Residue replacements in a minibinder against an NlpE-like protein

The target is an NlpE-like protein from Flavobacteriales, possibly a single domain of it. The site combines largely hydrophobic strand residues with loops carrying aromatic and charged side chains.

Target sequence: MIRTFTIIAFILSLNINAQISKCNAGHIGTFELDSEDYGILKIERTENSQIETNESMGFQASYDVVWIDDCHYELRNKKVIKGETRPDSKTTDIMKAEILKIEGSKVFLRLSSNFSDFITDCEITKIK

Starting binder, 92 residues: MSAREEVWEKAKELIDILMGGPGSEEAREFRERVERLLSGEVELEVLEKIREFLSDLFSSLMLVALAMKKSQRISIFENALEKIKEILEAGR

The two are predicted to dock like this:
């Protein structure tokens, strides 16, 4: 009797965690953003870092990644690896991303920041 | 570099970010519109306000422009031209 309840409770806990992790497929991997006029932005994200590369523009940068919850992350501490460093960048600048939904390999994002009022929606494609 | 030249350089940076460079018809049209707005005598204090506005706008766009649709980028530039007109009118 008691052992049966324990097994059922464990199974229910696993299901609850799986349902809470609805954005998890967008957390880690290689993604591409196909911009209209600027070529492909390749995005390589790990648990705590992101490297962005745009070969058409000769640009590469890294960020720290901070997950606020399953569907919200922040990019902080931008470091330019290749290309121009902008003198007006601030160490307090934060890009914010919300995963709105995931449909197959497509991850739909809402981007904002703490340094402007601009908000834009885009989609990135998970390559692996 | 003069204050007018600094404003013009900031406007060109904005056009490059929003339109993917100077080659598009939209970019050429926007350059001509900025040139017309700045063609008269403009007091140094007013030019400084325009320069500051453009610099702030450019900094705000650096990270998101790649993700924006072209129609959104054009709308942003139209709004920027209207803001420049407002700054010019307030300084008269």
């Amino acid at each position: 009797m008691i052992r049966t309840f324990t097994i059922i409770a464990f199974i229910l806990s696993l299901n609850i965690n799986a349902q809470i992790s609805k954005c998890n497929a967008g957390h880690i991997g290689t993604f591409e953003l196909d911009s209209e006029d600027y070529g492909i932005l390749k995005i390589e994200r790990t648990e705590n870092s992101q490297i962005e590369t745009n070969e058409s523009m000769g640009f590469q940068a890294s960020y720290d990644v901070v997950w606020i919850d399953d569907c919200h992350y922040e990019l902080r501490n931008k470091k330019v690896i290749k290309g121009e460093t902008r003198p007006d960048s601030k160490t307090t600048d934060i890009m914010k991303a919300e995963i709105l939904k995931i449909e197959g390999s497509k991850v739909f994002l809402r981007l904002s920041s703490n340094f402007s009022d601009f908000i834009t929606d885009c989609e990135i494609t998970k390559i692996k | 570099m003069s204050a007018r030249e600094e404003v013009w350089e900031k406007a060109k940076e904005l056009i490059d970010i929003l339109m993917g460079g100077p080659g598009s018809e939209e970019a050429r049209e926007f350059r001509e519109r900025v040139e017309r707005l700045l063609s008269g005598e403009v007091e140094l204090e007013v030019l400084e306000k325009i320069r500051e506005f453009l610099s702030d706008l450019f900094s705000s766009l650096m990270l998101v422009a790649l993700a924006m649709k072209k129609s959104q980028r054009i709308s942003i530039f139209e709004n920027a031209l209207e803001k420049i007109k407002e700054i010019l009118e307030a300084g008269r």

All structures and binding effects here are computed rather than measured.

Initially, the binder's helix 3 lies against target Met95, Phe115, Phe118 and Cys122, while helices 1 and 4 meet the target loop running from Glu36 to Tyr38. Each variant changes the binder and is compared with the parent sequence, meaning the best design so far.

1. Against the parent sequence, p.Leu18His/p.Leu63Phe/p.Ala67Leu likely loses on predicted binding. Originally, binder Leu18 makes a backbone hydrogen bond to target Tyr38, Leu63 rests on target Lys78, Met95 and Phe115, and Ala67 meets target Cys122. The variant cannot be placed reliably, and this comparison cannot single out a culprit.

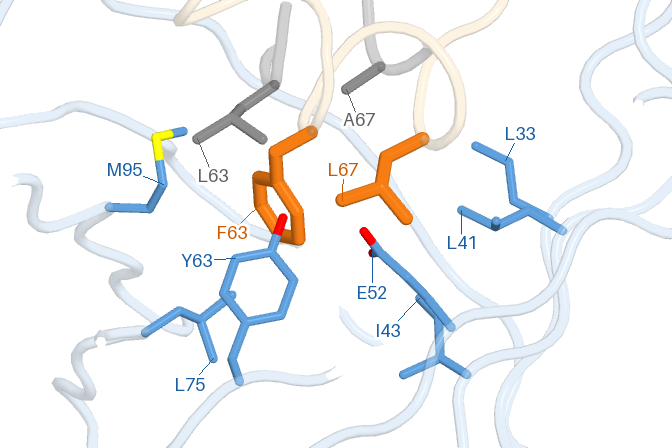
Binder p.Leu63Phe/p.Ala67Leu, with old side chains gray and new ones orange, is shown among blue target residues including Leu33, Leu41 and Met95. Dashes in these pictures mark polar contacts in a single prediction; the text goes by what most predictions agree on, which may be fewer bonds.

2. The p.Ser59Glu variant shows reduced binding in the prediction. Ser59, on binder helix 3, hydrogen-bonds to target Asp88. No dependable pose emerges for glutamate, but replacing a hydrogen-bond donor with a negative charge beside aspartate plausibly causes repulsion.

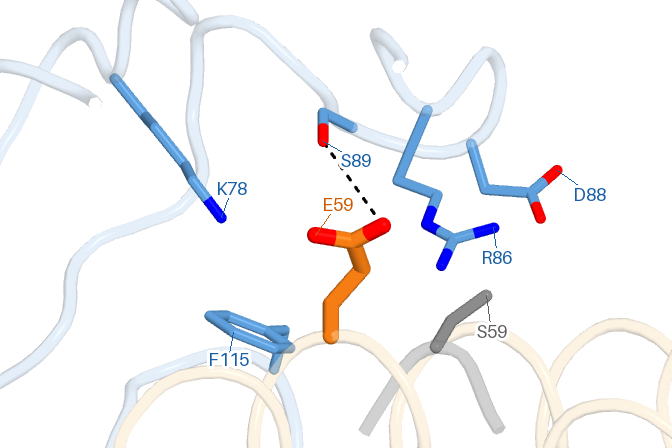
Binder p.Ser59Glu is shown with target Lys78, Arg86 and Asp88.

3. The replacement p.Lys70Leu may make the binder far less potent than the parent sequence in modelled binding. Lys70, on binder helix 4, has a backbone hydrogen bond to target Glu36, whereas leucine's placement is uncertain. Leucine could in principle keep a backbone bond, so losing positive charge beside this acidic loop is the likelier problem.

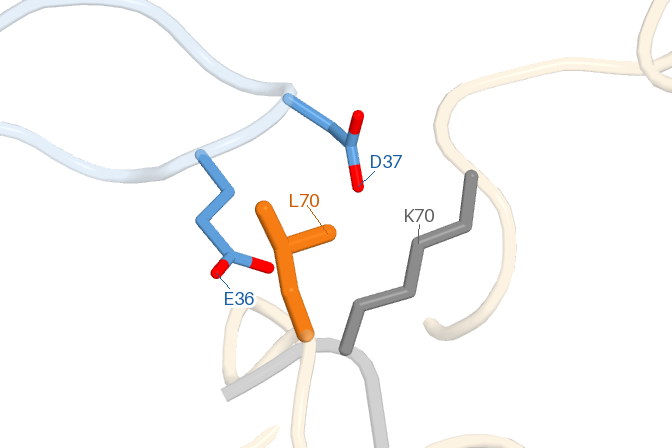
Binder p.Lys70Leu is overlaid on the earlier pose beside target Glu36 and Asp37.

4. Consider p.Gln72Ser, which is predicted to worsen binding. From helix 4, binder Gln72 hydrogen-bonds to target Thr120 and the backbone of target Ile119. Serine is probably too short to reach these partners, though there is no trustworthy pose to confirm that.

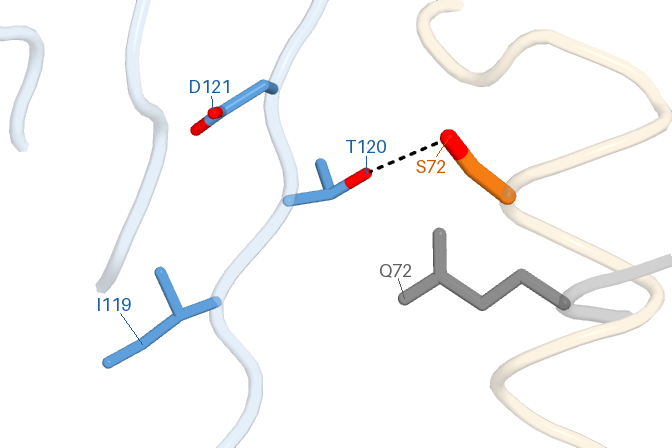
Binder p.Gln72Ser appears with target Ile119, Thr120 and Asp121.

5. With p.Leu63Phe alone, the binder's computed affinity rises. Phenylalanine keeps leucine's contacts with target Met95 and Phe115 and gives up target Lys78. An aromatic ring may fit better against those methionine and phenylalanine side chains. The replacement is carried forward, and it suggests that variant 1 suffered from one or both of its other changes.

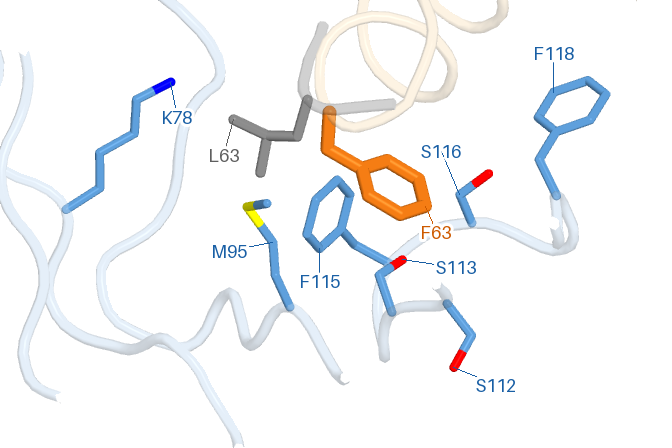
Binder p.Leu63Phe is shown with target Lys78, Met95 and Phe115.

6. Against the parent sequence, p.Asp16Leu likely ties on predicted binding. Asp16, on binder helix 1, only grazes target Tyr38, and leucine just brushes target Tyr38 and Met57. The position seems too peripheral for added hydrophobicity to help, and aspartate stays.

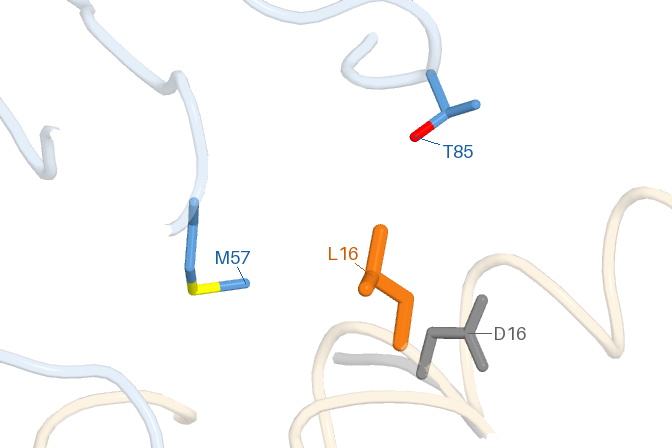
Binder p.Asp16Leu appears near target Met57 and Thr85, with the old binder overlaid on the new pose.

7. The p.Leu66Tyr variant shows improved binding in the model. Leu66, on binder helix 3, touches target Ser35 and Tyr38 in the parent sequence. Tyrosine keeps the Tyr38 contact and reaches target Met57 in place of Ser35, probably giving more extensive nonpolar packing. It joins the parent sequence.

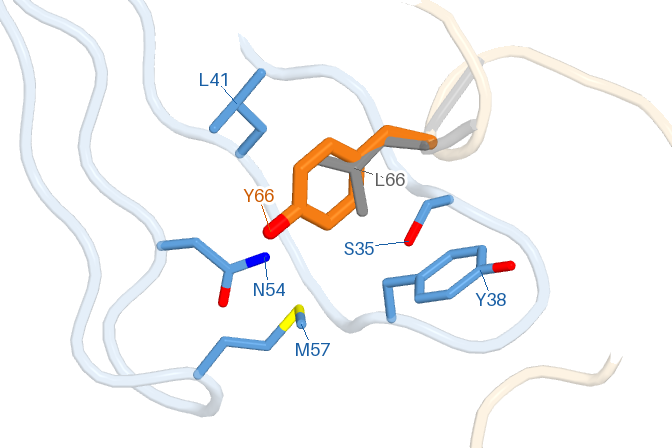
Binder p.Leu66Tyr is drawn among target Ser35, Tyr38, Asn54 and Met57.

8. Together, p.Val42Ile/p.Ala65Leu/p.Lys70Arg are expected to make the binder more potent at binding. Binder loop position 42 has no consistent target contact with either residue. Binder Leu65 packs against target Tyr38, which alanine only skimmed, and Arg70 keeps lysine's backbone hydrogen bond to target Glu36 and salt bridge with Asp37. Elsewhere, binder Leu18, Phe63 and Tyr66 gain contacts with target Tyr38, Phe118 and Asn54, respectively, while binder Met68 leaves target Phe118 and binder Arg73 loses its salt bridge with target Glu36. Leu65 is a tempting explanation, but no variant isolates it. All three replacements are kept.

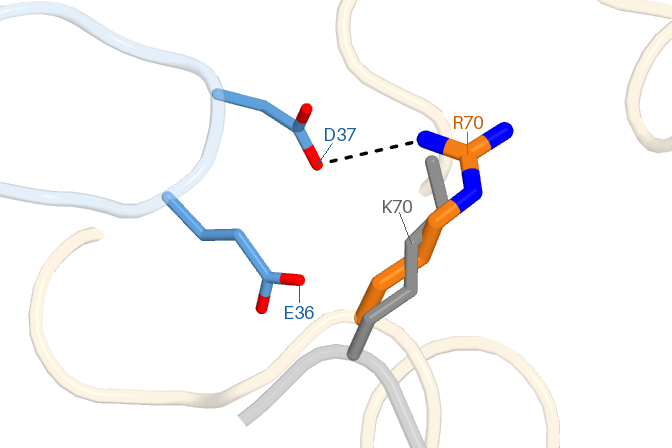
Binder p.Lys70Arg is shown beside target Glu36 and Asp37.

9. Consider p.Val64Leu, which tends to improve modelled binding. Val64, on binder helix 3, contacts target Leu111 and Thr120, and leucine adds target Phe118 and Ile119. Its longer reach seems to fill this hydrophobic patch better, although packing is lost between binder Phe63 and target Phe118, and between binder Arg73 and target Asp37. Leucine is carried forward.

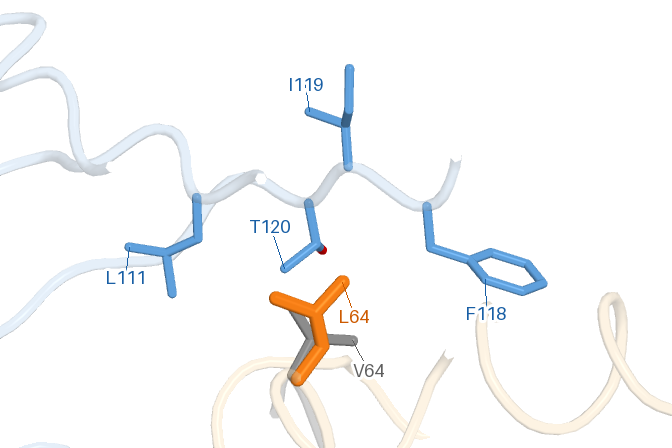
Binder p.Val64Leu appears with target Leu111, Phe118, Ile119 and Thr120.

10. With p.Leu44Glu, predicted affinity holds steady. Neither residue at this helix 3 position makes lasting contact with the target, which probably explains the tolerance. Binder Phe58 comes away from target Arg86 without evident cost. The parent sequence is unchanged.

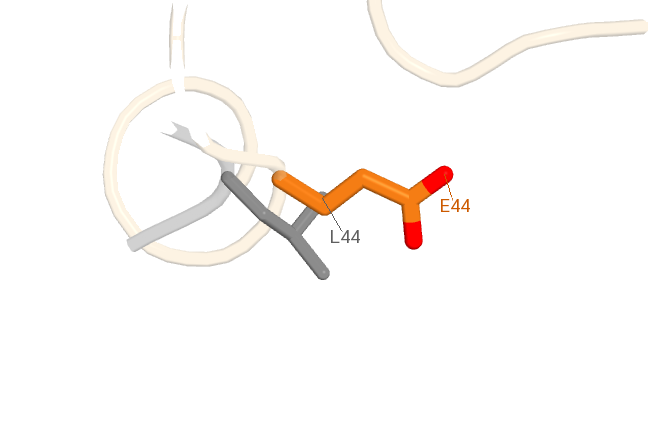
Binder p.Leu44Glu is shown with no target residue near enough to draw.

11. Against the parent sequence, p.Met68Gln likely loses heavily on predicted binding. Binder loop residue Met68 rests on target Thr120. Glutamine instead touches target Leu33 and hydrogen-bonds to the target backbone at Asp34, Glu36 and Glu123. The binder shifts, and its Ser60 and Leu61 both leave target Phe118. The new polar contacts apparently cannot repay the lost packing.

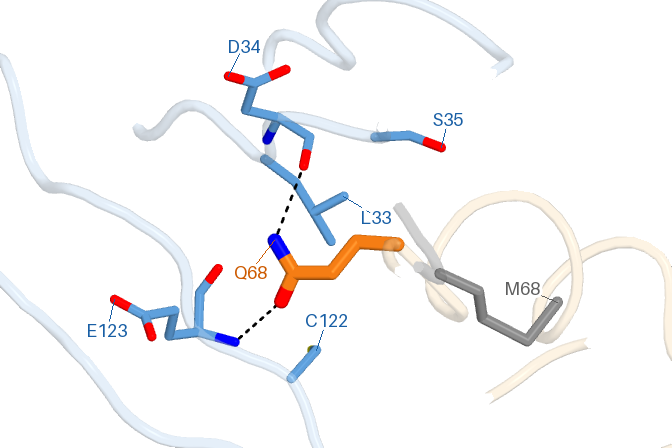
Binder p.Met68Gln appears near target Leu33, Asp34 and Glu123, with the old binder overlaid on the new pose.

12. The p.Ala67His variant shows greatly reduced binding in the prediction. Binder Ala67 sits against target Cys122, whereas histidine reaches target Leu33, Leu41 and Leu111 and hydrogen-bonds to Glu52. Meanwhile, binder Leu18 and Ser60 lose their backbone hydrogen bonds to target Tyr38 and Ser116. Bulk here may disturb how helix 3 seats, which would also fit the leucine in variant 1.

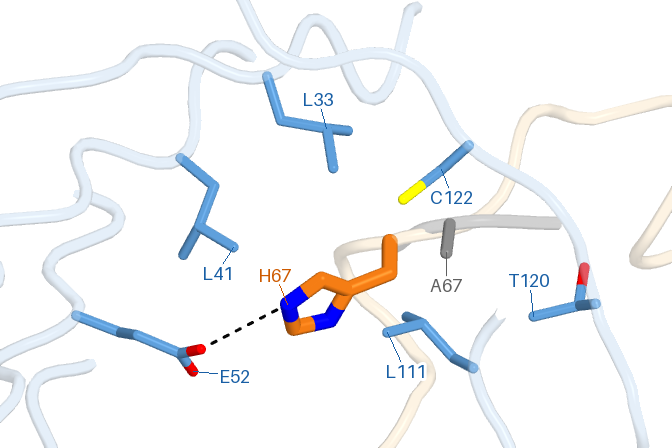
Binder p.Ala67His is drawn among target Leu33, Leu41, Glu52 and Cys122.

13. The combination p.Leu61Asn/p.Lys69His/p.Arg70His may leave the binder far less potent in computed binding. In the parent sequence, binder Leu61 touches target Phe118, Lys69 touches target Glu36, and Arg70 bonds to target Glu36 and Asp37. The variant has no reliable pose. Losing hydrophobic packing, positive charge or both could be responsible.

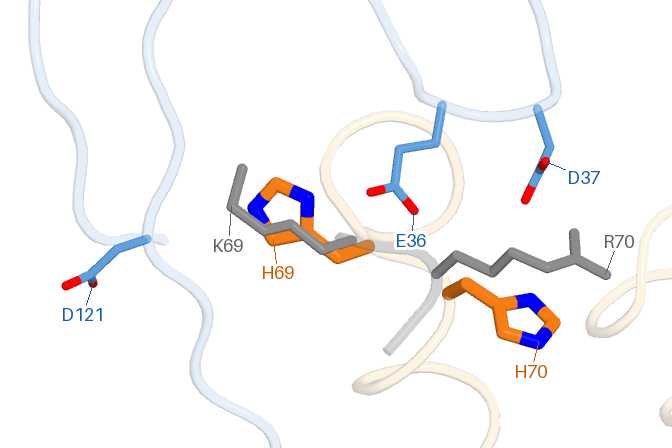
Binder p.Lys69His/p.Arg70His is shown with target Glu36, Asp37 and Asp121.

14. Consider p.Leu64Ile, which is expected to worsen binding. Both isomers touch target Leu111, Phe118, Ile119 and Thr120, and binder Met68 even regains target Phe118, so the contacts do not explain the result. Isoleucine and valine both branch at the beta carbon, which may suit this helical position less well than leucine's shape.

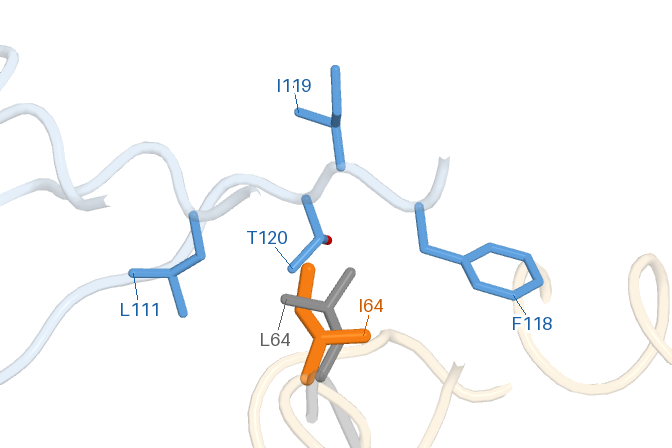
Binder p.Leu64Ile appears with target Leu111, Phe118, Ile119 and Thr120.

15. With p.Met19Asp, modelled affinity falls sharply. Met19, on binder helix 1, only brushes target Tyr38, and aspartate has no persistent contact. Despite some new contacts elsewhere, binder Leu18 loses its hydrogen bond to target Tyr38, and binder Ser60 loses its bond to target Ser116 and its packing against Phe118. The effect looks indirect, perhaps because aspartate unsettles the end of the helix.

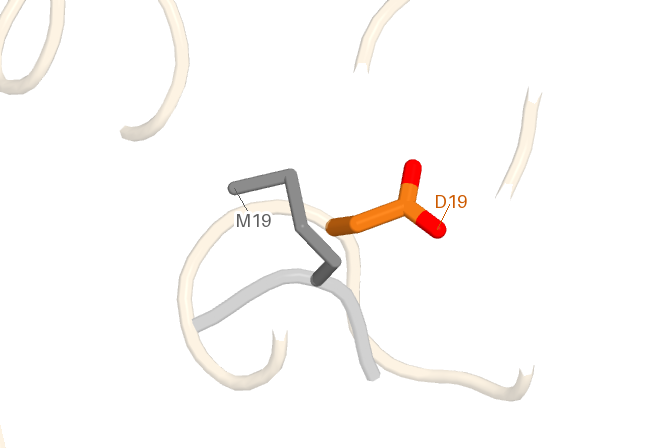
Binder p.Met19Asp is shown with no target residue within drawing range.

16. Against the parent sequence, p.Arg70Tyr likely loses by a wide margin on predicted binding. Arginine's backbone hydrogen bond to target Glu36 and salt bridge with target Asp37 disappear, tyrosine finds no steady partner, and the binder moves. Together with variants 3 and 13, this suggests a need for positive charge here.

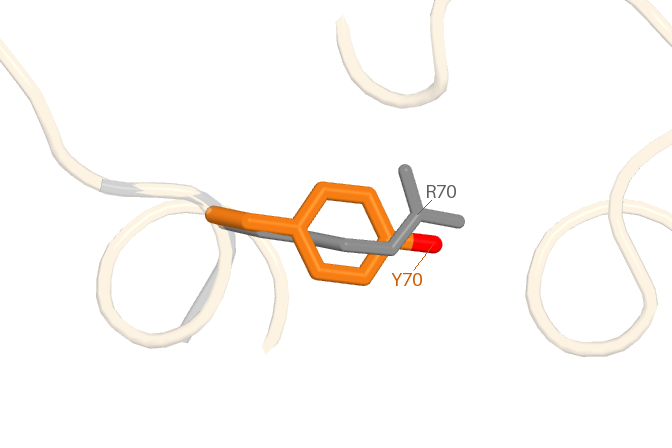
Binder p.Arg70Tyr is shown with the old binder overlaid on the new pose and no target residue close enough to draw.

17. The p.Glu13Asp variant shows essentially unchanged binding in the model. Glu13, on binder helix 1, forms a salt bridge with target Arg86 that the shorter aspartate lacks. That pairing apparently contributes little, as is common for solvent-exposed charges. Glutamate stays.

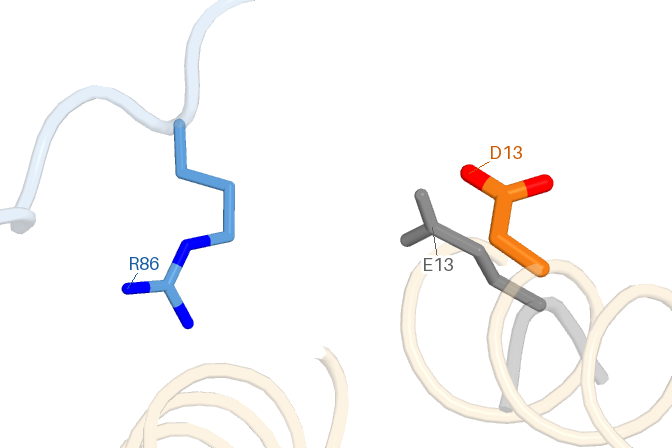
Binder p.Glu13Asp is drawn with target Arg86.

18. The replacement p.Gly20Met is predicted to make the binder much less potent at binding. Binder loop residue Gly20 makes a backbone hydrogen bond to target Tyr38, while methionine lies against target Asp37 instead. Binder Phe58, Ser60 and Leu64 also lose interactions with target Arg86, Ser116 and Ile119, respectively. Glycine may allow a turn or close approach that methionine cannot.

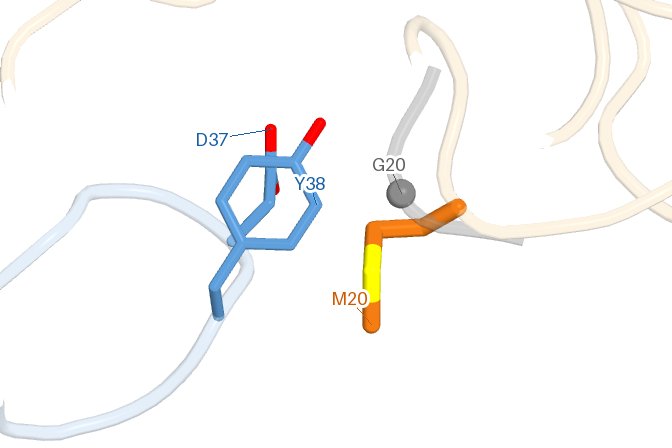
Binder p.Gly20Met appears beside target Asp37 and Tyr38.

The best design overall is variant 9, carrying p.Val42Ile/p.Leu63Phe/p.Val64Leu/p.Ala65Leu/p.Leu66Tyr/p.Lys70Arg. Its predicted binding is far better than that of the starting binder, and its interface is modelled with confidence.

Final sequence: MSAREEVWEKAKELIDILMGGPGSEEAREFRERVERLLSGEIELEVLEKIREFLSDLFSSLMFLLYAMKRSQRISIFENALEKIKEILEAGR

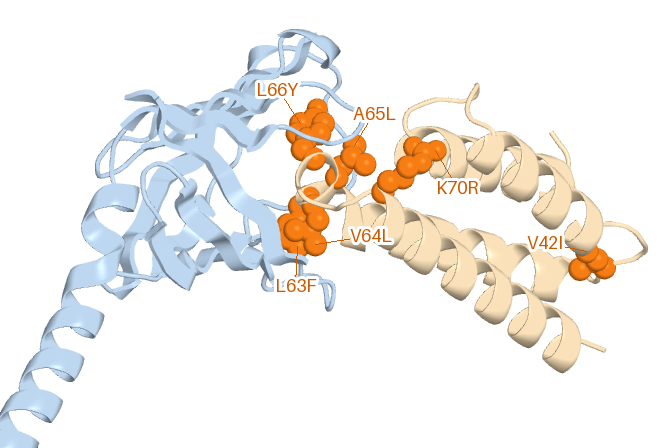
The final complex shows the target in pale blue and the binder in pale orange, with side chains that differ from the start as orange spheres.

The predictions favor a binder with a well-fitted hydrophobic face on helix 3. That means phenylalanine at 63 against target Met95 and Phe115, leucine at 64 against target Leu111 and Phe118, and tyrosine at 66 against target Tyr38 and Met57. Binder Leu61 and Leu65 extend this face, though neither is tested alone. Around it, the predictions favor binder Met68 on target Thr120, lysine or arginine at 70 beside target Glu36 and Asp37, binder Ser59 beside target Asp88, and binder Gln72 reaching target Thr120.

They disfavor enlarging binder Gly20 or Ala67, placing an acid at 19 or 59, using a beta-branched residue at 64, and removing the charge at 70. Extra contacts alone are a poor guide: glutamine at 68 and histidine at 67 both add hydrogen bonds, yet they disturb existing interactions and are predicted to bind far worse.